A tryptophan in a surface loop marks the site that this antibody Fv addresses on the Bet v1-like protein from leotiomyceta. Around it lie several basic residues and a partly hydrophobic helix.

Target: MDSASASANRVTGVGWNVNPIEHPMTAAWSLPIEDSEFRSLIRGFQPEAMEDRWMCCTDGPDQQGSIVVHIYRSWTRKEQFQLKAKALTVDGEAGGNGTSGAEITEIKWDRGSEPNEVAEPQAKDLAAMVCRYVLGCKLEAWP

Starting Fv: VH: QVQLQESGPGLVKPSETLSLTCTVSGFSYSDYEDHWVRQAPGKGLEWLGVISSNGKTYYNTPFTSRLTISVDTSKNQFSLKLSSVTAADTAVYYCAREDLSTEMHWGQGTLVTVSS VL: EIVLTQSPDFQSVTPKEKVTITCRASQSVRKLLHWYQQKPDQSPKLLIKHASELASGIPSRFSGSGSGTDFTLTINSLEAEDAATYYCQQAAKHPLTFGQGTKLEIK

In silico complex, binder last:
Amino acid sequence: MDSASASANRVTGVGWNVNPIEHPMTAAWSLPIEDSEFRSLIRGFQPEAMEDRWMCCTDGPDQQGSIVVHIYRSWTRKEQFQLKAKALTVDGEAGGNGTSGAEITEIKWDRGSEPNEVAEPQAKDLAAMVCRYVLGCKLEAWP
Amino acid sequence: QVQLQESGPGLVKPSETLSLTCTVSGFSYSDYEDHWVRQAPGKGLEWLGVISSNGKTYYNTPFTSRLTISVDTSKNQFSLKLSSVTAADTAVYYCAREDLSTEMHWGQGTLVTVSS
Amino acid sequence: EIVLTQSPDFQSVTPKEKVTITCRASQSVRKLLHWYQQKPDQSPKLLIKHASELASGIPSRFSGSGSGTDFTLTINSLEAEDAATYYCQQAAKHPLTFGQGTKLEIK
């Protein structure tokens, strides 16, 4: 039973034999998220059965509070997305509050091959679906 | 846009093998899951099985001894073989491709009649 | 195997009325439940994915709700073209399963 520890709840991706994005594209994304959503991105997702479809693990946070979320298709083990996110710091405030939210700042995805390439809006919508339905994020700032 | 088209014989004799191919065009992702679903005349939808783009399969329990699904990613095709058919296998057979958003893209369906 | 039970099996409905169709799963499917419309001699058409998300190109009079085991498809202000058979389908566990269907006819 490992539900009592934060380190026991975080998915590490150890032993996953994964394949990188075949045709990477990168775009900026300015998507505010709450602290709870940032923690959910860090926690990741371990599939428990073949039909769970996704597996996610996260590098970081680094010293600047930045993370890289890796999103894989569980059946094929192919990486479909990387999301960069960072904790937002409120400087200069009395009380030294630390972070007050976070932001997804970048998406990397597989553009595919001509003539059926994946556009940036399509990639963002799909990544948002994974964040909402697999990682438990609301993503209220994304339509 | 994404299009799926079933092809194969519409008439199969009892005890023989039903064989269908689905050809896909207009699909953007290299990672997908391909399904076969059938519908007997006047009846509901029955899921037969799935194959991932890397060849991993799952077959619905009643069909595990008779069903083979295969994929040829270089041709954007996947296929169905159902052995030892009987009149109970008469149905419209649909192919479908599941994209990453879990949306299914369906073919038009093809009626296969099992009759002597 | 997750059994999906729809209600009603059949309904004859007057245009412009609200229609509600339910789907009950034998165990939780979370939000991994989809709704399809099927007209005679056509393949199934996706209406709602993930319980409540309207599929591309589907009129806003269609909506879905629910999570876990109890789900509802609603058609606000029924139109004649909505005469069809409606199926729920779960995507949470293999084998994937469909409800038995609900046939809507226009009076």

All structures and outcomes described here are computed predictions, plausible but not measured. HC and LC mark the binder's heavy and light chains, and unmarked residues are the target's. Numbering is sequential along each chain.

Initially, CDR-H2 rests against the loop tryptophan, Trp75, while acidic HC residues face Arg53 and Arg73. CDR-H3 reaches Trp54 and Leu126, and the LC meets Glu51, Met129 and Tyr133. Each candidate is compared with the parent sequence, the best design so far.

## Candidate 1

With leucine in place of HC Asp31 and tyrosine in place of LC Lys93, binding is expected to fall sharply. In the parent sequence, the aspartate hydrogen-bonds to Thr76 and Gln80, and the lysine lies against Glu51. The candidate cannot be placed reliably, but leucine cannot make those bonds and probably suits this polar patch poorly.

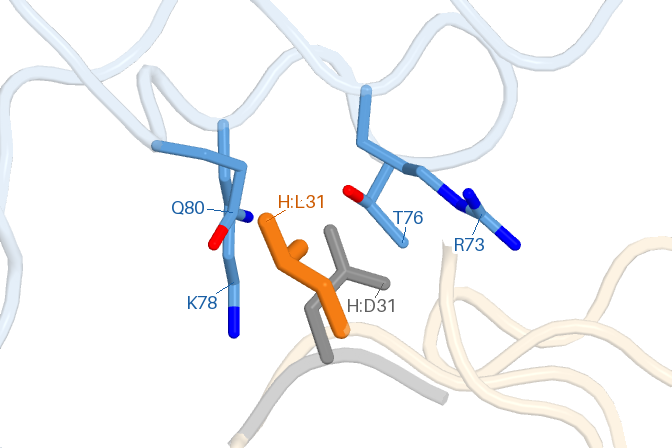
Leucine (orange) in place of HC Asp31 (gray), overlaid on the parent pose, with target Arg73, Thr76, Lys78 and Gln80 in blue. Each close-up shows one of several predicted models, with close polar atoms joined by dashes; the description keeps to bonds found in a majority of the models.

## Candidate 2

The predicted outcome of threonine in place of HC Ser28 and glycine in place of LC Lys93 is a large loss. The serine hydrogen-bonds to the Asn116 backbone, and glycine removes the side chain that meets Glu51. No dependable pose emerges, so the cause is unresolved.

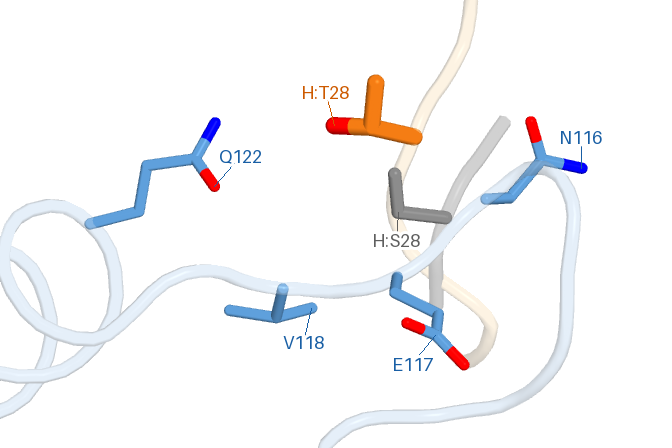
Threonine in place of HC Ser28, with Asn116, Glu117, Val118 and Gln122.

## Candidate 3

Predicted binding with leucine in place of HC Glu33 and lysine in place of LC Ala92 improves. Leucine gives up a salt bridge to Arg73 but stays against Trp75, and HC Asp31 now pairs with that arginine. A nonpolar neighbour may suit the indole ring better.

The new lysine only grazes Glu51, as alanine does. LC Glu53 gains a hydrogen bond to Tyr133, while LC Lys93 loses its packing against Glu51. Both mutations are carried forward.

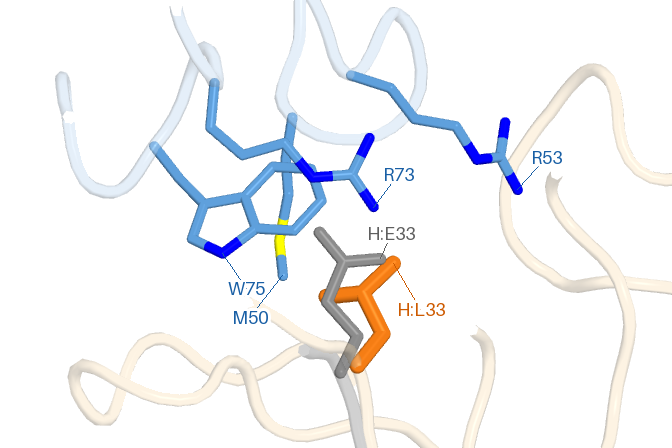
Leucine in place of HC Glu33, with Met50, Arg53, Arg73 and Trp75.

## Candidate 4

Modelled affinity with arginine in place of HC Asn54 and asparagine in place of HC Ser101 comes out far behind the parent sequence. The arginine adds a hydrogen bond to the Thr76 backbone, and the new asparagine settles against Leu126. These gains do not explain the loss, although positive charge near a basic loop or an amide against leucine could be costly.

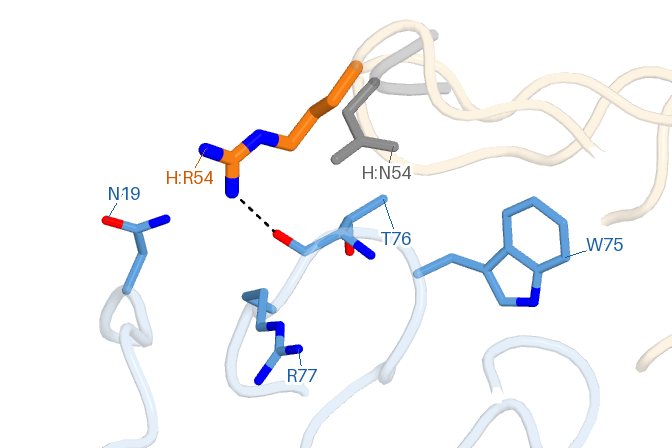
Arginine in place of HC Asn54, with Trp75, Thr76 and Arg77.

## Candidate 5

Consider leucine in place of HC Asp31 with phenylalanine in place of HC Leu100. The pair is predicted to hurt binding severely, and its placement is uncertain. The aspartate's bonds to Arg73 and Thr76 become impossible, and phenylalanine may crowd the space among Trp54, Arg73 and Leu126.

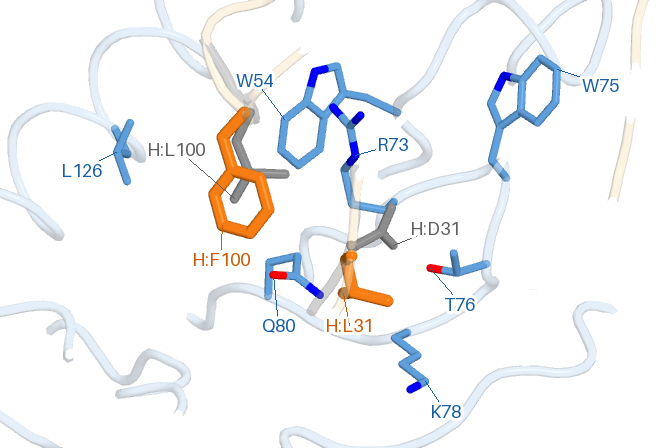
Phenylalanine in place of HC Leu100 and leucine in place of HC Asp31, with Trp54, Arg73, Thr76 and Leu126.

## Candidate 6

With glutamate in place of HC Asp31 and tyrosine in place of HC Leu33, binding is expected to decrease. Glutamate keeps the Thr76 hydrogen bond but loses the Arg73 salt bridge, suggesting that length matters as well as charge. Tyrosine retains Trp75, reaches Arg53 and hydrogen-bonds to Arg73, while LC Glu53 loses its packing against Tyr133.

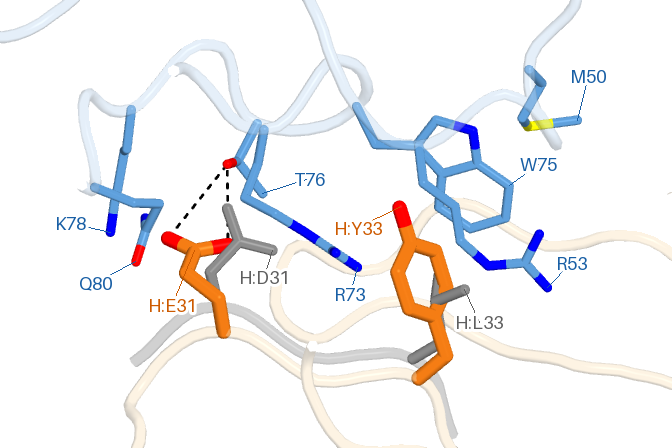
Glutamate in place of HC Asp31 and tyrosine in place of HC Leu33, with Arg53, Arg73, Trp75 and Thr76.

## Candidate 7

The computed outcome of glutamine in place of HC Ser28 and histidine in place of HC Asp31 is a large loss. The original CDR-H1 residues bond to Asn116, Arg73 and Thr76. No reliable pose shows what replaces these links, but histidine lacks the negative charge needed for the salt bridge.

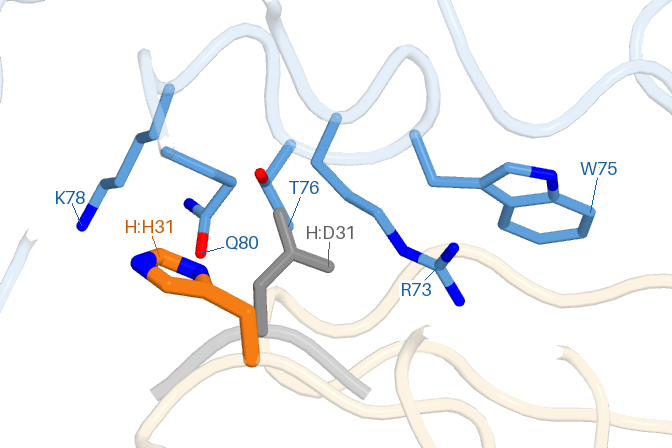
Histidine in place of HC Asp31, with Arg73, Thr76, Lys78 and Gln80.

## Candidate 8

Predicted binding with phenylalanine in place of HC Tyr29 and tyrosine in place of HC Asn54 worsens. Phenylalanine preserves the contacts with Val118 and Leu126. The new tyrosine, however, only brushes Thr76, and HC Asp31 also loses its packing there. A looser fit around Thr76 may outweigh new CDR-H1 contacts with Asn116.

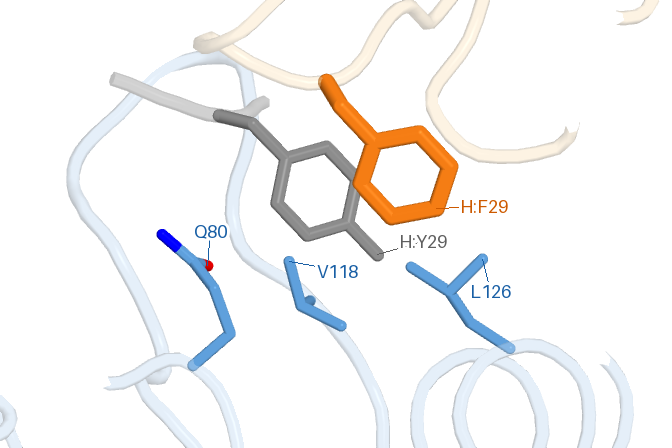
Phenylalanine in place of HC Tyr29, with Gln80, Val118 and Leu126.

## Candidate 9

Modelled affinity with asparagine in place of HC Ser30 and threonine in place of HC Leu100 comes out behind. The serine is peripheral, and asparagine finds no lasting partner. Threonine keeps Trp54 and Leu126 but no longer reaches Arg73, whose salt bridge to HC Asp31 gives way to a backbone hydrogen bond. Leucine may help position that arginine.

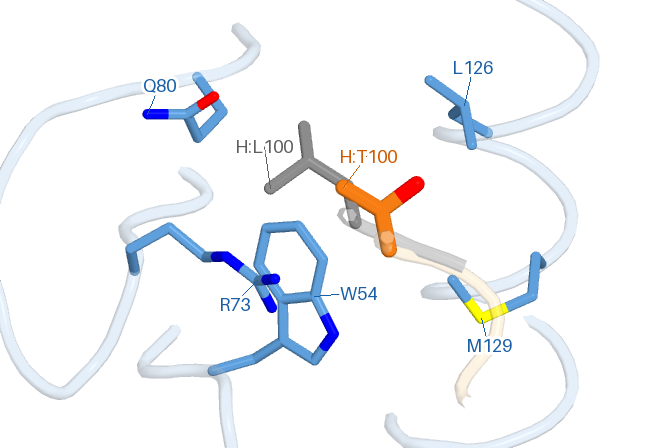
Threonine in place of HC Leu100, with Trp54, Arg73 and Leu126.

## Candidate 10

Take tyrosine in place of HC Leu33 with tryptophan in place of HC Tyr58. The pair is predicted to help binding. The new tyrosine extends from Trp75 to Met50 and Arg73, and the tryptophan lightly touches Met50 from a position that has no stable contact in the parent sequence. This hints that glutamate is the liability in candidate 6, though no mutation is tested alone. Both are carried forward.

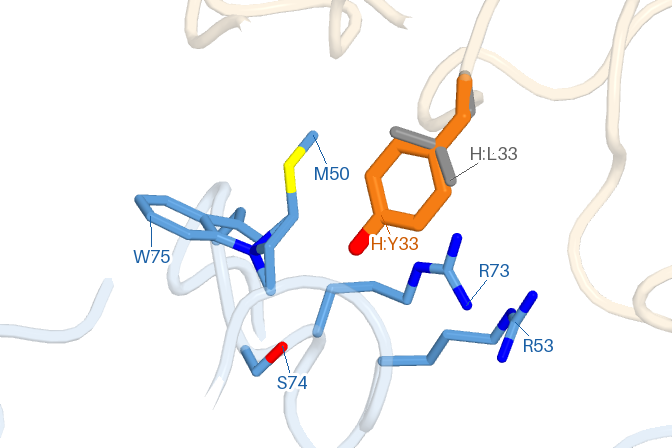
Tyrosine in place of HC Leu33, with Met50, Arg73 and Trp75.

## Candidate 11

With alanine in place of HC Ser30 and serine in place of HC Asp31, binding is expected to drop steeply. Alanine loses only a glancing contact with Lys78. The new serine still touches Arg73 but forfeits the salt bridge and the hydrogen bonds to Thr76 and Gln80, probably the greater cost. Added packing against Glu51, Arg53 and Met129 does not compensate.

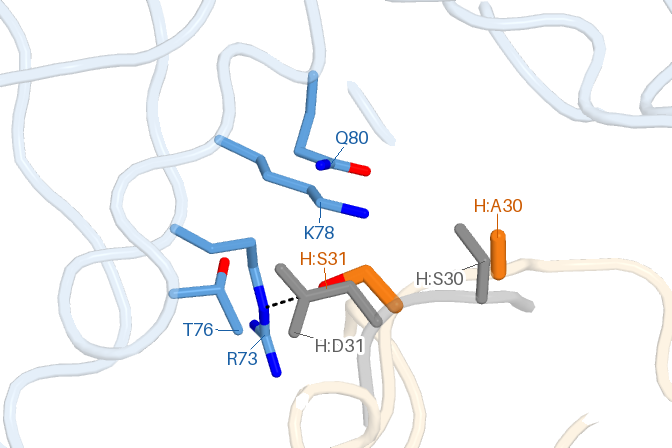
Serine in place of HC Asp31 and alanine in place of HC Ser30, with Arg73, Thr76, Lys78 and Gln80.

## Candidate 12

The predicted outcome of serine in place of HC Leu100 and asparagine in place of LC Lys93 is a large loss. Serine retains Trp54 but loses Arg73 and Leu126, probably leaving hydrophobic surface uncovered. Asparagine, like lysine here, only skims Glu51. Arg53 also loses contact with HC Thr102 and LC Ala91, and new bonds to Asp52 and Trp75 do not offset the losses.

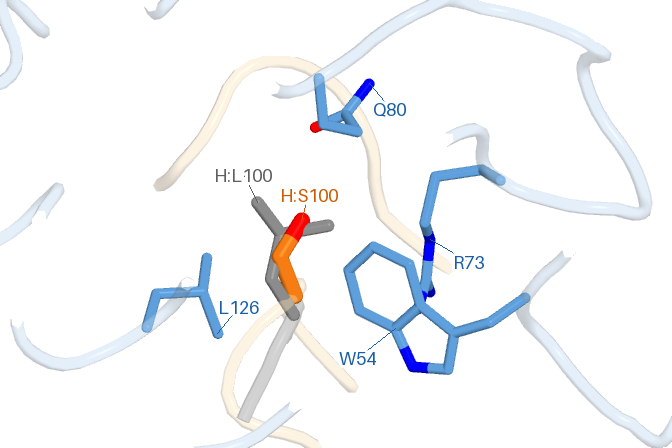
Serine in place of HC Leu100, with Trp54, Arg73, Gln80 and Leu126.

## Candidate 13

Predicted binding with tryptophan in place of LC Ala91 and histidine in place of LC Lys93 holds about level. Tryptophan trades a backbone hydrogen bond to Arg53 for packing against it, and histidine remains marginal at Glu51. The HC gains hydrogen bonds but loses an Arg53 contact. The changes may cancel, and the parent sequence is retained.

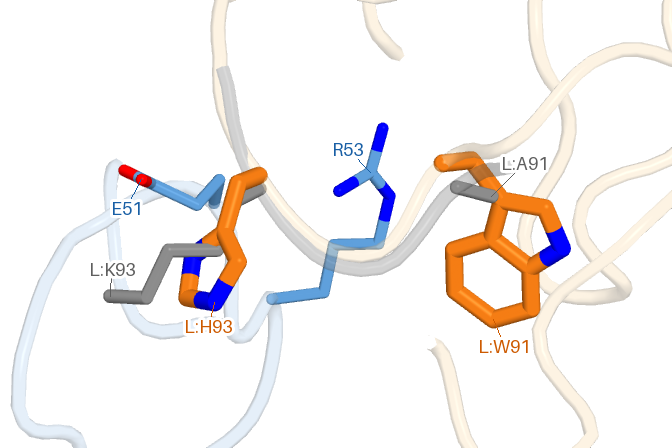
Tryptophan in place of LC Ala91 and histidine in place of LC Lys93, with Glu51 and Arg53.

## Candidate 14

Modelled affinity with aspartate in place of HC Ser30 and leucine in place of HC Tyr33 comes out ahead. Leucine keeps Trp75 but gives up Met50 and Arg73, while aspartate, like serine, scarcely reaches Lys78. These contacts do not explain the gain. Longer-range attraction to Lys78 may contribute, as may a new hydrogen bond from HC Lys56 to the Trp75 backbone, although that lysine also nears the positive Arg77. Both mutations are carried forward.

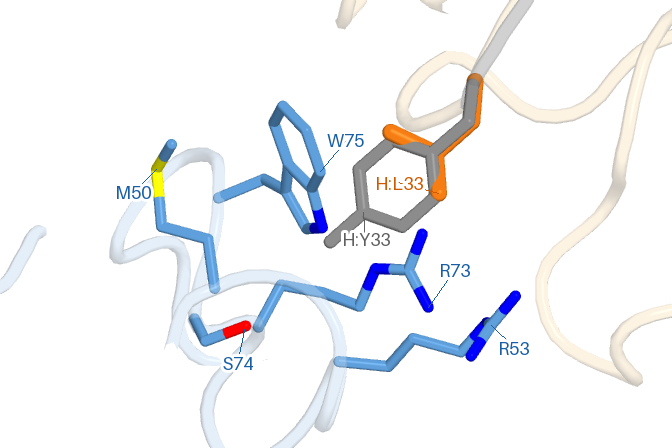
Leucine in place of HC Tyr33, with Met50, Arg73 and Trp75.

## Candidate 15

Consider isoleucine in place of HC Ser53 with methionine in place of HC Ser101. The pair is predicted to help binding. Both serines hardly touch the target, whereas isoleucine rests on Thr76 and methionine lies along Asp125, Leu126 and Met129, plausibly burying more nonpolar surface.

HC Asp30 takes over the Gln80 hydrogen bond from HC Asp31 but approaches the like-charged Asp110, and some packing against Gln80 and Tyr133 is lost. Both mutations are kept.

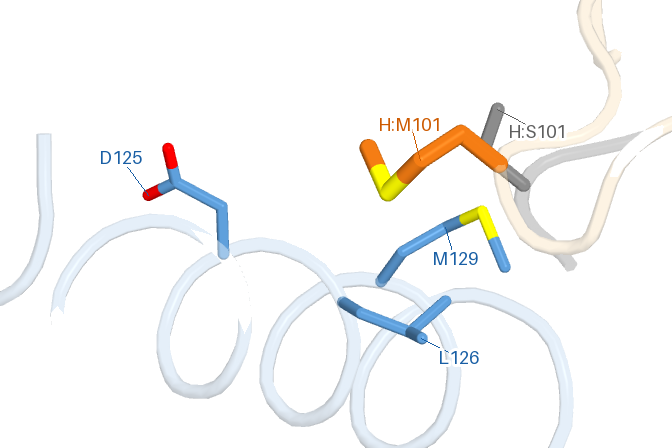
Methionine in place of HC Ser101, with Asp125, Leu126 and Met129.

## The resulting design

Candidate 15 is the best overall, with predicted binding far better than at the start. Its new residues are HC Asp30, HC Leu33, HC Ile53, HC Trp58, HC Met101 and LC Lys92.

Final Fv: VH: QVQLQESGPGLVKPSETLSLTCTVSGFSYDDYLDHWVRQAPGKGLEWLGVISINGKTWYNTPFTSRLTISVDTSKNQFSLKLSSVTAADTAVYYCAREDLMTEMHWGQGTLVTVSS VL: EIVLTQSPDFQSVTPKEKVTITCRASQSVRKLLHWYQQKPDQSPKLLIKHASELASGIPSRFSGSGSGTDFTLTINSLEAEDAATYYCQQAKKHPLTFGQGTKLEIK

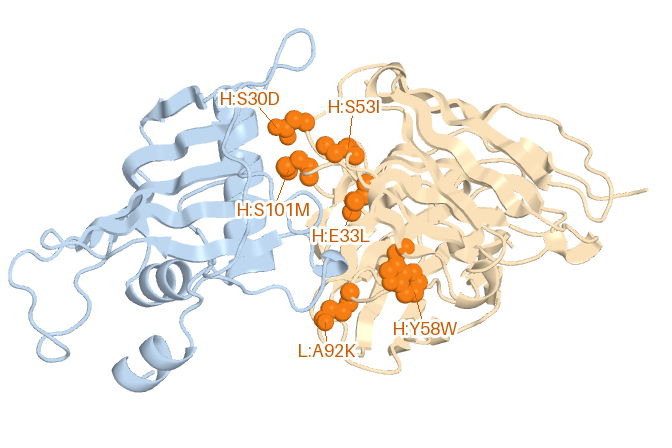
The final complex, with the target pale blue, the binder pale orange and side chains that differ from the start as orange spheres.

## What the predictions favor

Because all mutations come in pairs, preferences at single positions are inferred. The predictions most consistently favor aspartate at HC 31, beside Arg73 and Thr76, and leucine at HC 100, among Trp54, Arg73 and Leu126. Every candidate replacing either fares worse. The final design lacks the salt bridge from HC Asp31, so its short reach and Thr76 hydrogen bond may matter alongside charge.

Around Trp75 and Thr76, the predictions favor leucine or, depending on context, tyrosine at HC 33, isoleucine at HC 53 and asparagine at HC 54. Methionine at HC 101 appears to suit the helix, and aspartate at HC 30 the edge near Gln80. Unchanged residues complete the interface: HC Glu98 pairs with Arg53, LC His94 holds Glu51 and Trp75, and LC His50 and LC Glu53 meet Tyr133.

No candidate altering LC Lys93 brings a predicted gain. The predictions argue against bulky residues at HC 54, small polar or aromatic residues at HC 100, and even a conservative replacement of HC Asp31.